# Fitting a nanobody to a Streptomyces dehydratase

Let's begin with an aspartate. It sits in a loop just past a helix, offering both a negative charge and a backbone that can hydrogen-bond. It belongs to our target, a putative pterin-4-alpha-carbinolamine dehydratase from Streptomyces, and our binder is a nanobody. Every complex here is modelled, and every binding outcome is a prediction from those models, not a measurement.

Here is the target: MAVEPLTDQEIQGRLEQLPGWSFADDQLSRTYVFKGHPQAAGLVAEIATIQEELDHHSDLTLGYNKVGVTVNTHSVGGKVTALDFELAGRIEEIAPQHGARAD

And here is the starting nanobody: DVQLVESGGGLVQAGGSLRLSCAASGFTFSTYDMYWGRQAPGKGREWVSGISRRARHTAYASSVKGRFTISRDNAKNTLYLQMNNLKPEDTALYYCAKPLSPNSRDDYWGQGTQVTVSS

The two are predicted to dock like this:
């Protein structure tokens, strides 16, 4: 599947569908907050499965009750593409199941 | 030691084809996205084409889309660039590149292989 860098205008438009995600330094990012460590770790494990399915991987951090996600597309020189938004959307779909809080 | 060794360049007439190879060693090739870049005389480096680590996604600069095809063989630790319908403006030193880590913005690249397209 061919991918191309998105323009800043396209990125801002797509971010309207992903409240809680941000764009900076050619990367999309979000932090999810949980009741405790097992819930945060559970999200990381399911994200890893999704990333292998998509052949598209983010930088993940796991704190005690937080998961940080930062992603862009290395194969286009480290720019944001539709693949990054696809990953972000997939994570948004499963995060509530793991107890991710809105704030 | 990381090594990226490009080959397959040469002199070709416009409209011709070349297939570039990049032999990789010193790292786990299959865990890295890879890309080709080029540098024409007197110009800066230009990103040309990239491919995800399992080859499910590819990307091309607009100047080469439809003419070049990137591929990889993870069993052979080799990255390829099939270049068709070559034009004089494709004349450049072509190099393959890998990120310094899977999520790094810095890259390691080889010494390159020269492609010269005569009109």

We number each chain sequentially, without an antibody scheme, so our aspartate is target Asp55. The binder's CDR2 loop gathers around it with Ser52, Arg54, Arg56 and His57, and also pairs its backbone with the target's N-terminus. A second target loop, starting around His74 and Ser75, meets binder Asp33, Trp47 and Pro102. We build each mutant on the best design so far and judge it against that design.

## S52R

The predicted effect of S52R on affinity is detrimental. Ser52, in the binder's CDR2, hydrogen-bonds to target Asp55. Arginine sounds like a natural partner for an aspartate, but this mutant cannot be placed reliably on the target. Perhaps the side chain is too long for so close a partner. We keep serine.

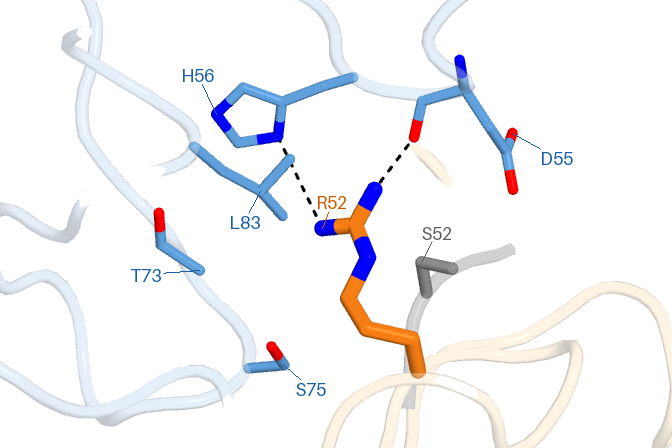
S52R, with the old side chain in gray, the new one in orange, and target Asp55, His56, Thr73, Ser75 and Leu83 in blue. Throughout, dashed lines are the polar contacts of just the one model drawn; the text goes by what most predictions agree on, which may be fewer bonds.

## P99K

P99K on the target is a probable improvement in modelled binding. In CDR3, the proline only grazes target His74, whereas lysine rests against it. A longer, flexible side chain plausibly reaches what the proline ring cannot. We carry Lys99 forward.

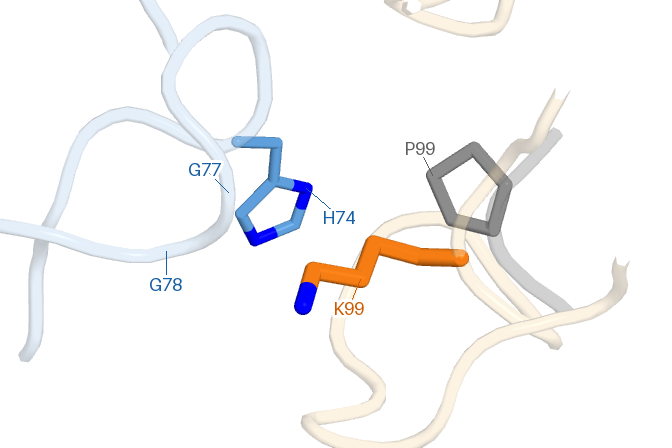
P99K beside target His74, Gly77 and Gly78.

## R105H

Introducing R105H into the binder keeps its predicted affinity about the same. This CDR3 arginine lies against target Gln27 and hydrogen-bonds to it, while histidine hardly reaches it. That contact apparently contributes little. With nothing gained, we stay with arginine.

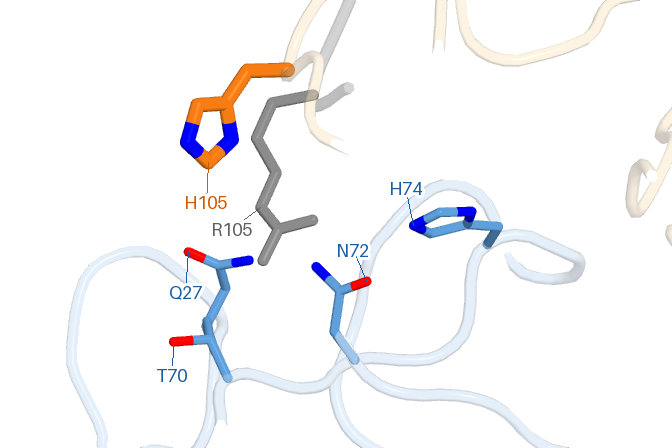
R105H with target Gln27, Thr70, Asn72 and His74.

## Y35H

As far as binding the target goes, Y35H is predicted to be severely detrimental. Tyr35 in CDR1 only brushes target His74 and Ser75, yet with histidine we get no convincing complex. The smaller, more polar ring may leave a gap beside that loop. Tyrosine stays.

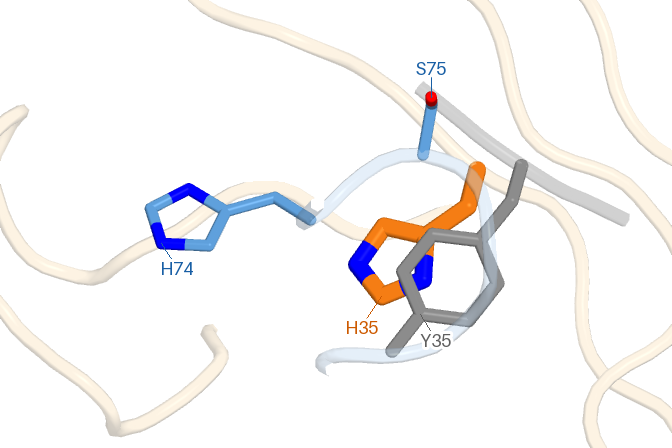
Y35H next to target His74 and Ser75.

## G50A

The computed effect of G50A on affinity is strongly detrimental. Gly50 in CDR2 makes only glancing contact with target Ser75, and adding a methyl group leaves the binding arrangement uncertain. There may be no room for a side chain, so we keep glycine.

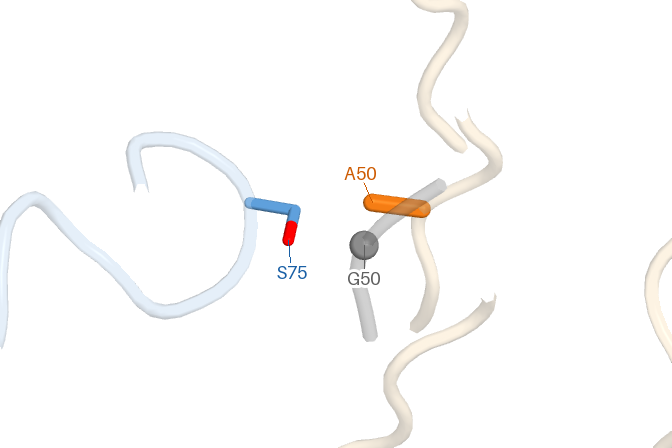
G50A beside target Ser75.

## D106K

D106K is a probable impairment to binding, the models say. Asp106 in CDR3 has no lasting contact with the target, yet reversing its charge leaves the nanobody without a dependable placement. The contacts don't explain this result, and we drop the swap.

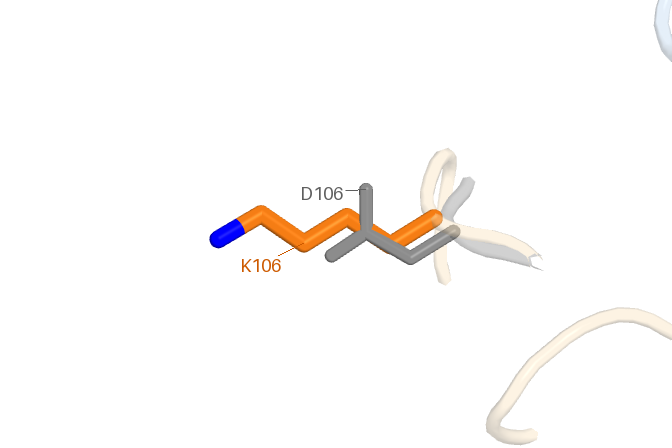
D106K, with no target residue close enough to draw.

## D33H

Introducing D33H sharply lowers the binder's predicted affinity. Asp33 in CDR1 nestles against target His74 and Ser75, and the histidine mutant finds no clear way to sit. The ring's bulk, the lost negative charge, or both could be responsible. We keep aspartate.

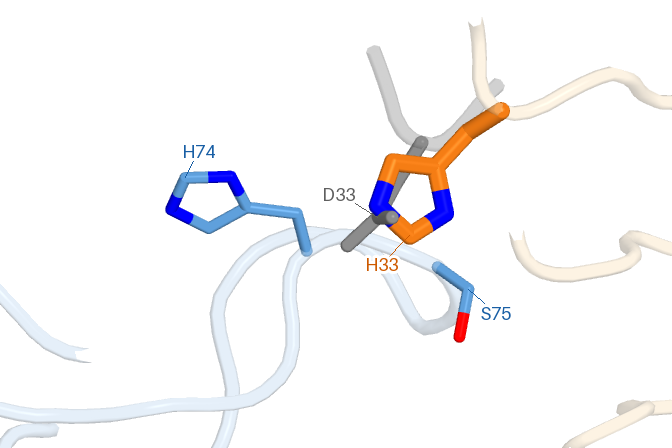
D33H with target His74 and Ser75.

## S52N

As far as predicted binding goes, S52N is highly beneficial. Serine at this CDR2 position hydrogen-bonds to the side chain of target Asp55. Asparagine keeps that interaction and also bonds to the aspartate's backbone. Its compact amide seems to have the reach for both, without the crowding we suspect with arginine.

Notice that the rest of the interface adjusts too. Binder Tyr35 now settles against target Ser75 and Gly77. Meanwhile, binder Trp47 stops packing against target Ser75, binder Arg53 leaves the target's His57, and binder Arg54 loses its hydrogen bond to the backbone of target Glu52. Asn52 joins Lys99 in the best design so far.

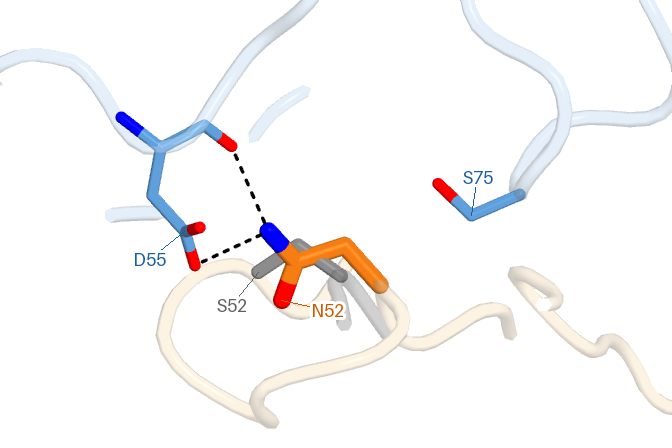
S52N with target Asp55 and Ser75.

## R56G

The expected effect of R56G on affinity is severely detrimental. Arg56 in CDR2 pairs backbone to backbone with target Met1, hydrogen-bonds to the backbone of target Glu53, and leans on Asp55. With glycine, no trustworthy complex emerges. Losing the side chain probably matters, and the loop may also loosen. Arginine stays.

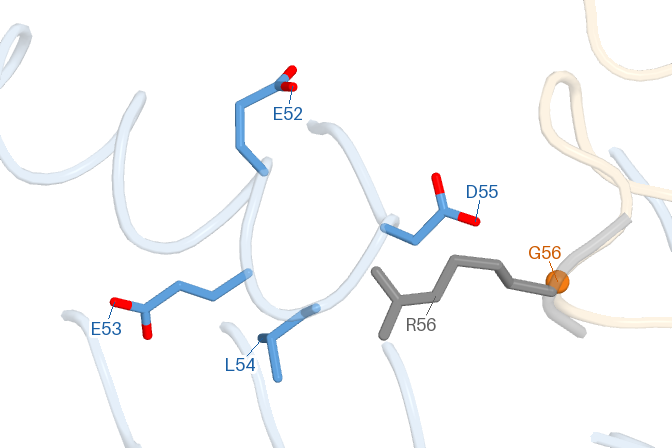
R56G alongside target Glu52, Glu53, Leu54 and Asp55.

## R54H

R54H on the target is a probable wash in the predictions. Arg54 in CDR2 forms salt bridges with target Glu52 and Asp55 and packs against the latter. Histidine gives up the salt bridges, but keeps the packing and hydrogen-bonds to Asp55. A polar contact appears able to stand in for the charge. We retain arginine.

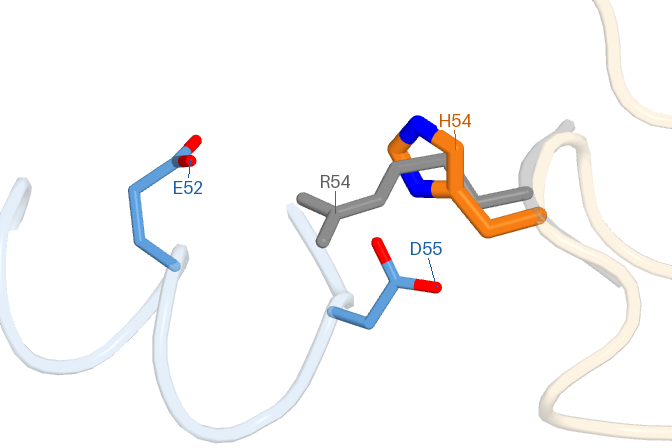
R54H near target Glu52 and Asp55.

## D33T

Introducing D33T into the binder greatly lowers its computed affinity. Where the CDR1 aspartate sits against target His74 and Ser75, threonine yields no well-defined complex. Since threonine is small, bulk alone is unlikely to explain both swaps here. Aspartate's charge or particular shape seems to matter, and we keep it.

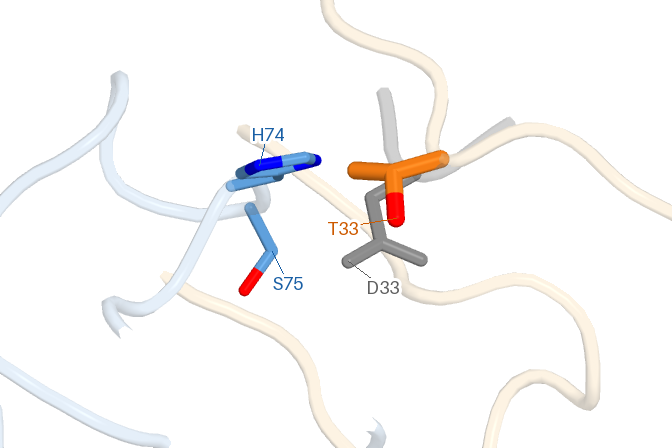
D33T beside target His74 and Ser75.

## A59I

For binding the target, A59I is predicted to be detrimental. Ala59 in CDR2 touches target Val3, and isoleucine extends that contact to Glu4 and Val76. So touching more of the target need not help. The branched side chain may strain the backbone pairing next door. We stay with alanine.

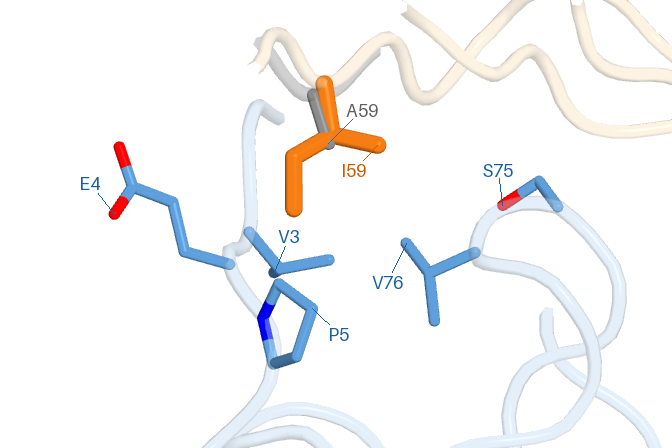
A59I among target Val3, Glu4, Pro5, Ser75 and Val76.

## H57W

The modelled effect of H57W on affinity is detrimental. The binder's His57, in CDR2, lies against target Met1, Val3 and Leu83 and hydrogen-bonds to the backbone of Leu54. Tryptophan preserves all of that, but binder Tyr35 loses its packing against target Ser75. The larger ring may nudge the nanobody out of position, so histidine remains.

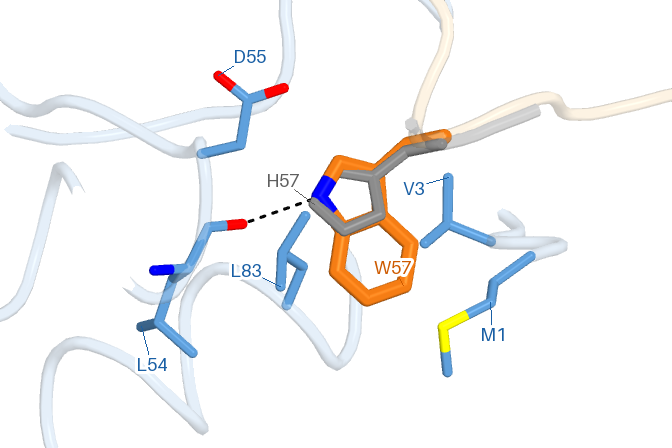
H57W with target Met1, Val3, Leu54, Asp55 and Leu83.

## R56Q

R56Q is a probable impairment to computed binding, and a large one. Glutamine can donate hydrogen bonds, but we get no credible arrangement to replace arginine's contacts with target Met1, Glu53 and Asp55. Polarity alone seems insufficient at this CDR2 position. We set the mutant aside.

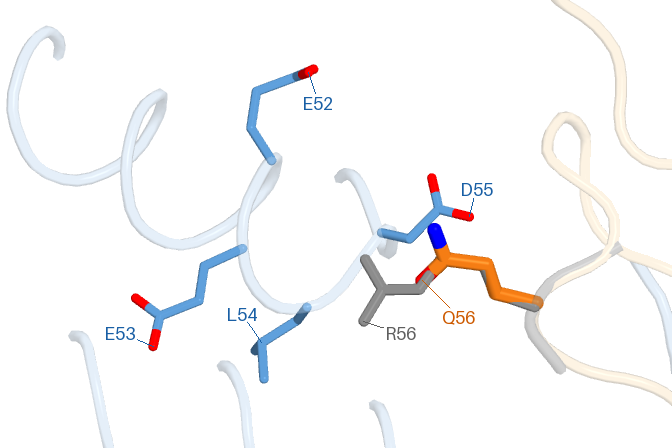
R56Q near target Glu52, Glu53, Leu54 and Asp55.

## R56D

Introducing R56D steeply lowers the expected affinity, and the binder's placement becomes unreliable. A short acid replaces the arginine that reaches target Glu53 and Asp55, so repulsion is plausible. Taken with glycine and glutamine, though, it points to the loss of arginine's length and positive charge. We keep Arg56.

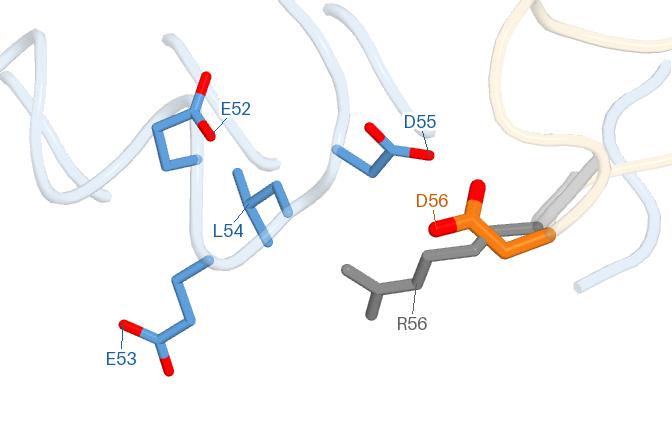
R56D laid onto the earlier design's pose, with target Glu52, Glu53, Leu54 and Asp55.

## R54A

As far as modelled binding goes, R54A is detrimental. The salt bridges from CDR2 to target Glu52 and Asp55 disappear, and alanine scarcely meets Asp55. Recall that histidine is tolerated here: the position seems to need a side chain that can reach the aspartate and bond to it. Arginine stays.

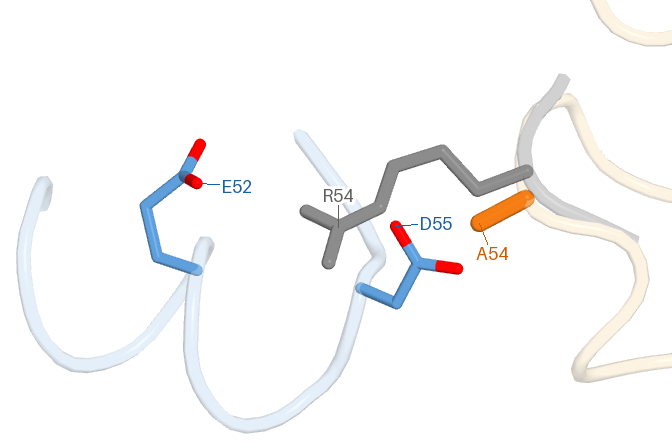
R54A beside target Glu52 and Asp55.

## Y35W

The predicted effect of Y35W on affinity is beneficial. In CDR1, tyrosine covers target Ser75 and Gly77, and tryptophan spreads onto His74 as well. Binder Lys99 also gains a hydrogen bond to the backbone of target Gly77. Together with the histidine result, this suggests that the loop suits a broad aromatic face. We carry Trp35 forward.

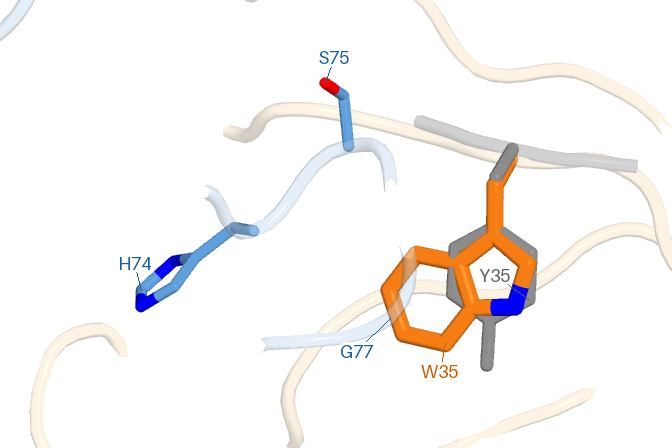
Y35W with target His74, Ser75 and Gly77.

## G50S

G50S on the target is predicted to be a major impairment. Glycine at this CDR2 position just skims target Ser75, and serine, like alanine, leaves us without a believable complex. Polar or not, a side chain seems unwelcome, whether for lack of space or because the backbone needs glycine's freedom. We keep Gly50.

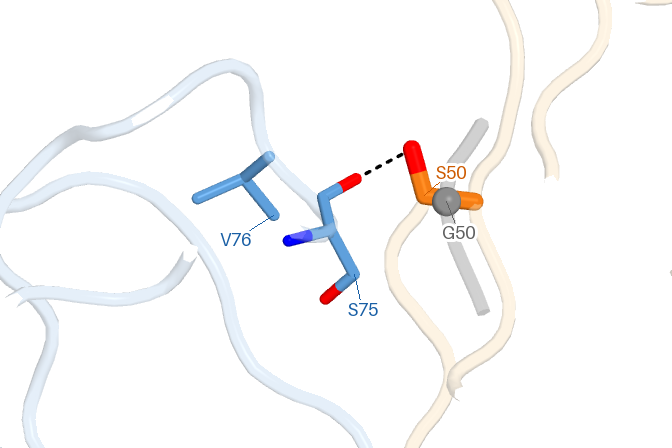
G50S next to target Ser75 and Val76.

## M34T

Introducing M34T leaves the computed affinity roughly unchanged. Methionine and threonine at this CDR1 position both make only marginal contact with target Ser75, so the side chain probably has little role at the interface. We retain methionine.

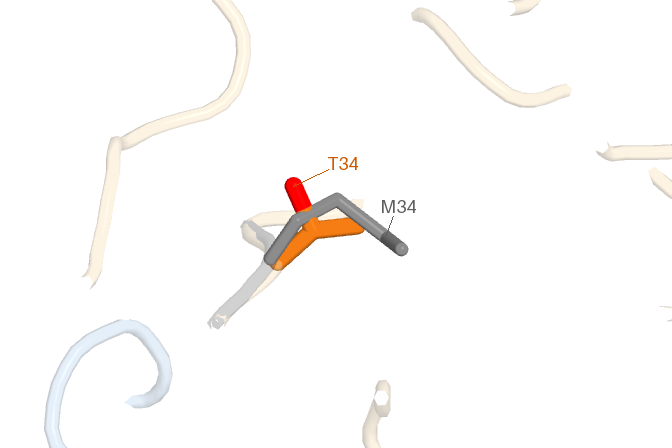
M34T, with no target residue near enough to show.

## Y35W/S52N/P99K

That brings us to the best design overall, Y35W/S52N/P99K: DVQLVESGGGLVQAGGSLRLSCAASGFTFSTYDMWWGRQAPGKGREWVSGINRRARHTAYASSVKGRFTISRDNAKNTLYLQMNNLKPEDTALYYCAKKLSPNSRDDYWGQGTQVTVSS

It is predicted to bind far better than the starting nanobody, although confidence in its modelled interface is only moderate.

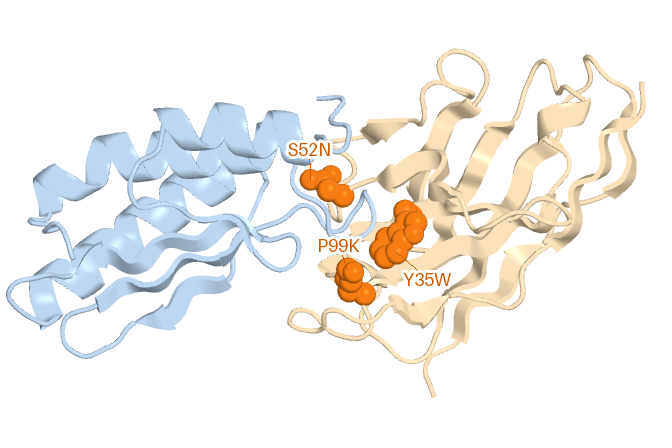
The whole final complex, with the target in pale blue, the binder in pale orange, and the side chains of Y35W/S52N/P99K as orange spheres.

So what does this target want from a binder? Around target Asp55, the predictions favor well-fitted polar groups from CDR2: a compact asparagine at 52, arginine at 56, and a bonding partner such as arginine or histidine at 54. Along the target's N-terminus, the favored design pairs the backbones of binder Arg56 and Thr58 with the target's own, while framework Lys65 forms a salt bridge with target Glu4.

At the target loop from His74 to Gly77, the predictions favor a binder with a broad tryptophan at 35, a long lysine at 99, aspartate at 33 and glycine at 50. Framework Trp47 completes that patch, resting on target Pro5 and Val76 and hydrogen-bonding to the backbone of Ser75.

The same predictions argue against adding a side chain at binder position 50, replacing Asp33 or Arg56, shrinking the ring at 35, trimming 54 to alanine, or reversing the charge at 106. They also discourage arginine at 52, tryptophan at 57 and isoleucine at 59. Extra size is favored where it reaches the target's His74 loop from positions 35 and 99, while in CDR2 the models prefer a close, specific fit.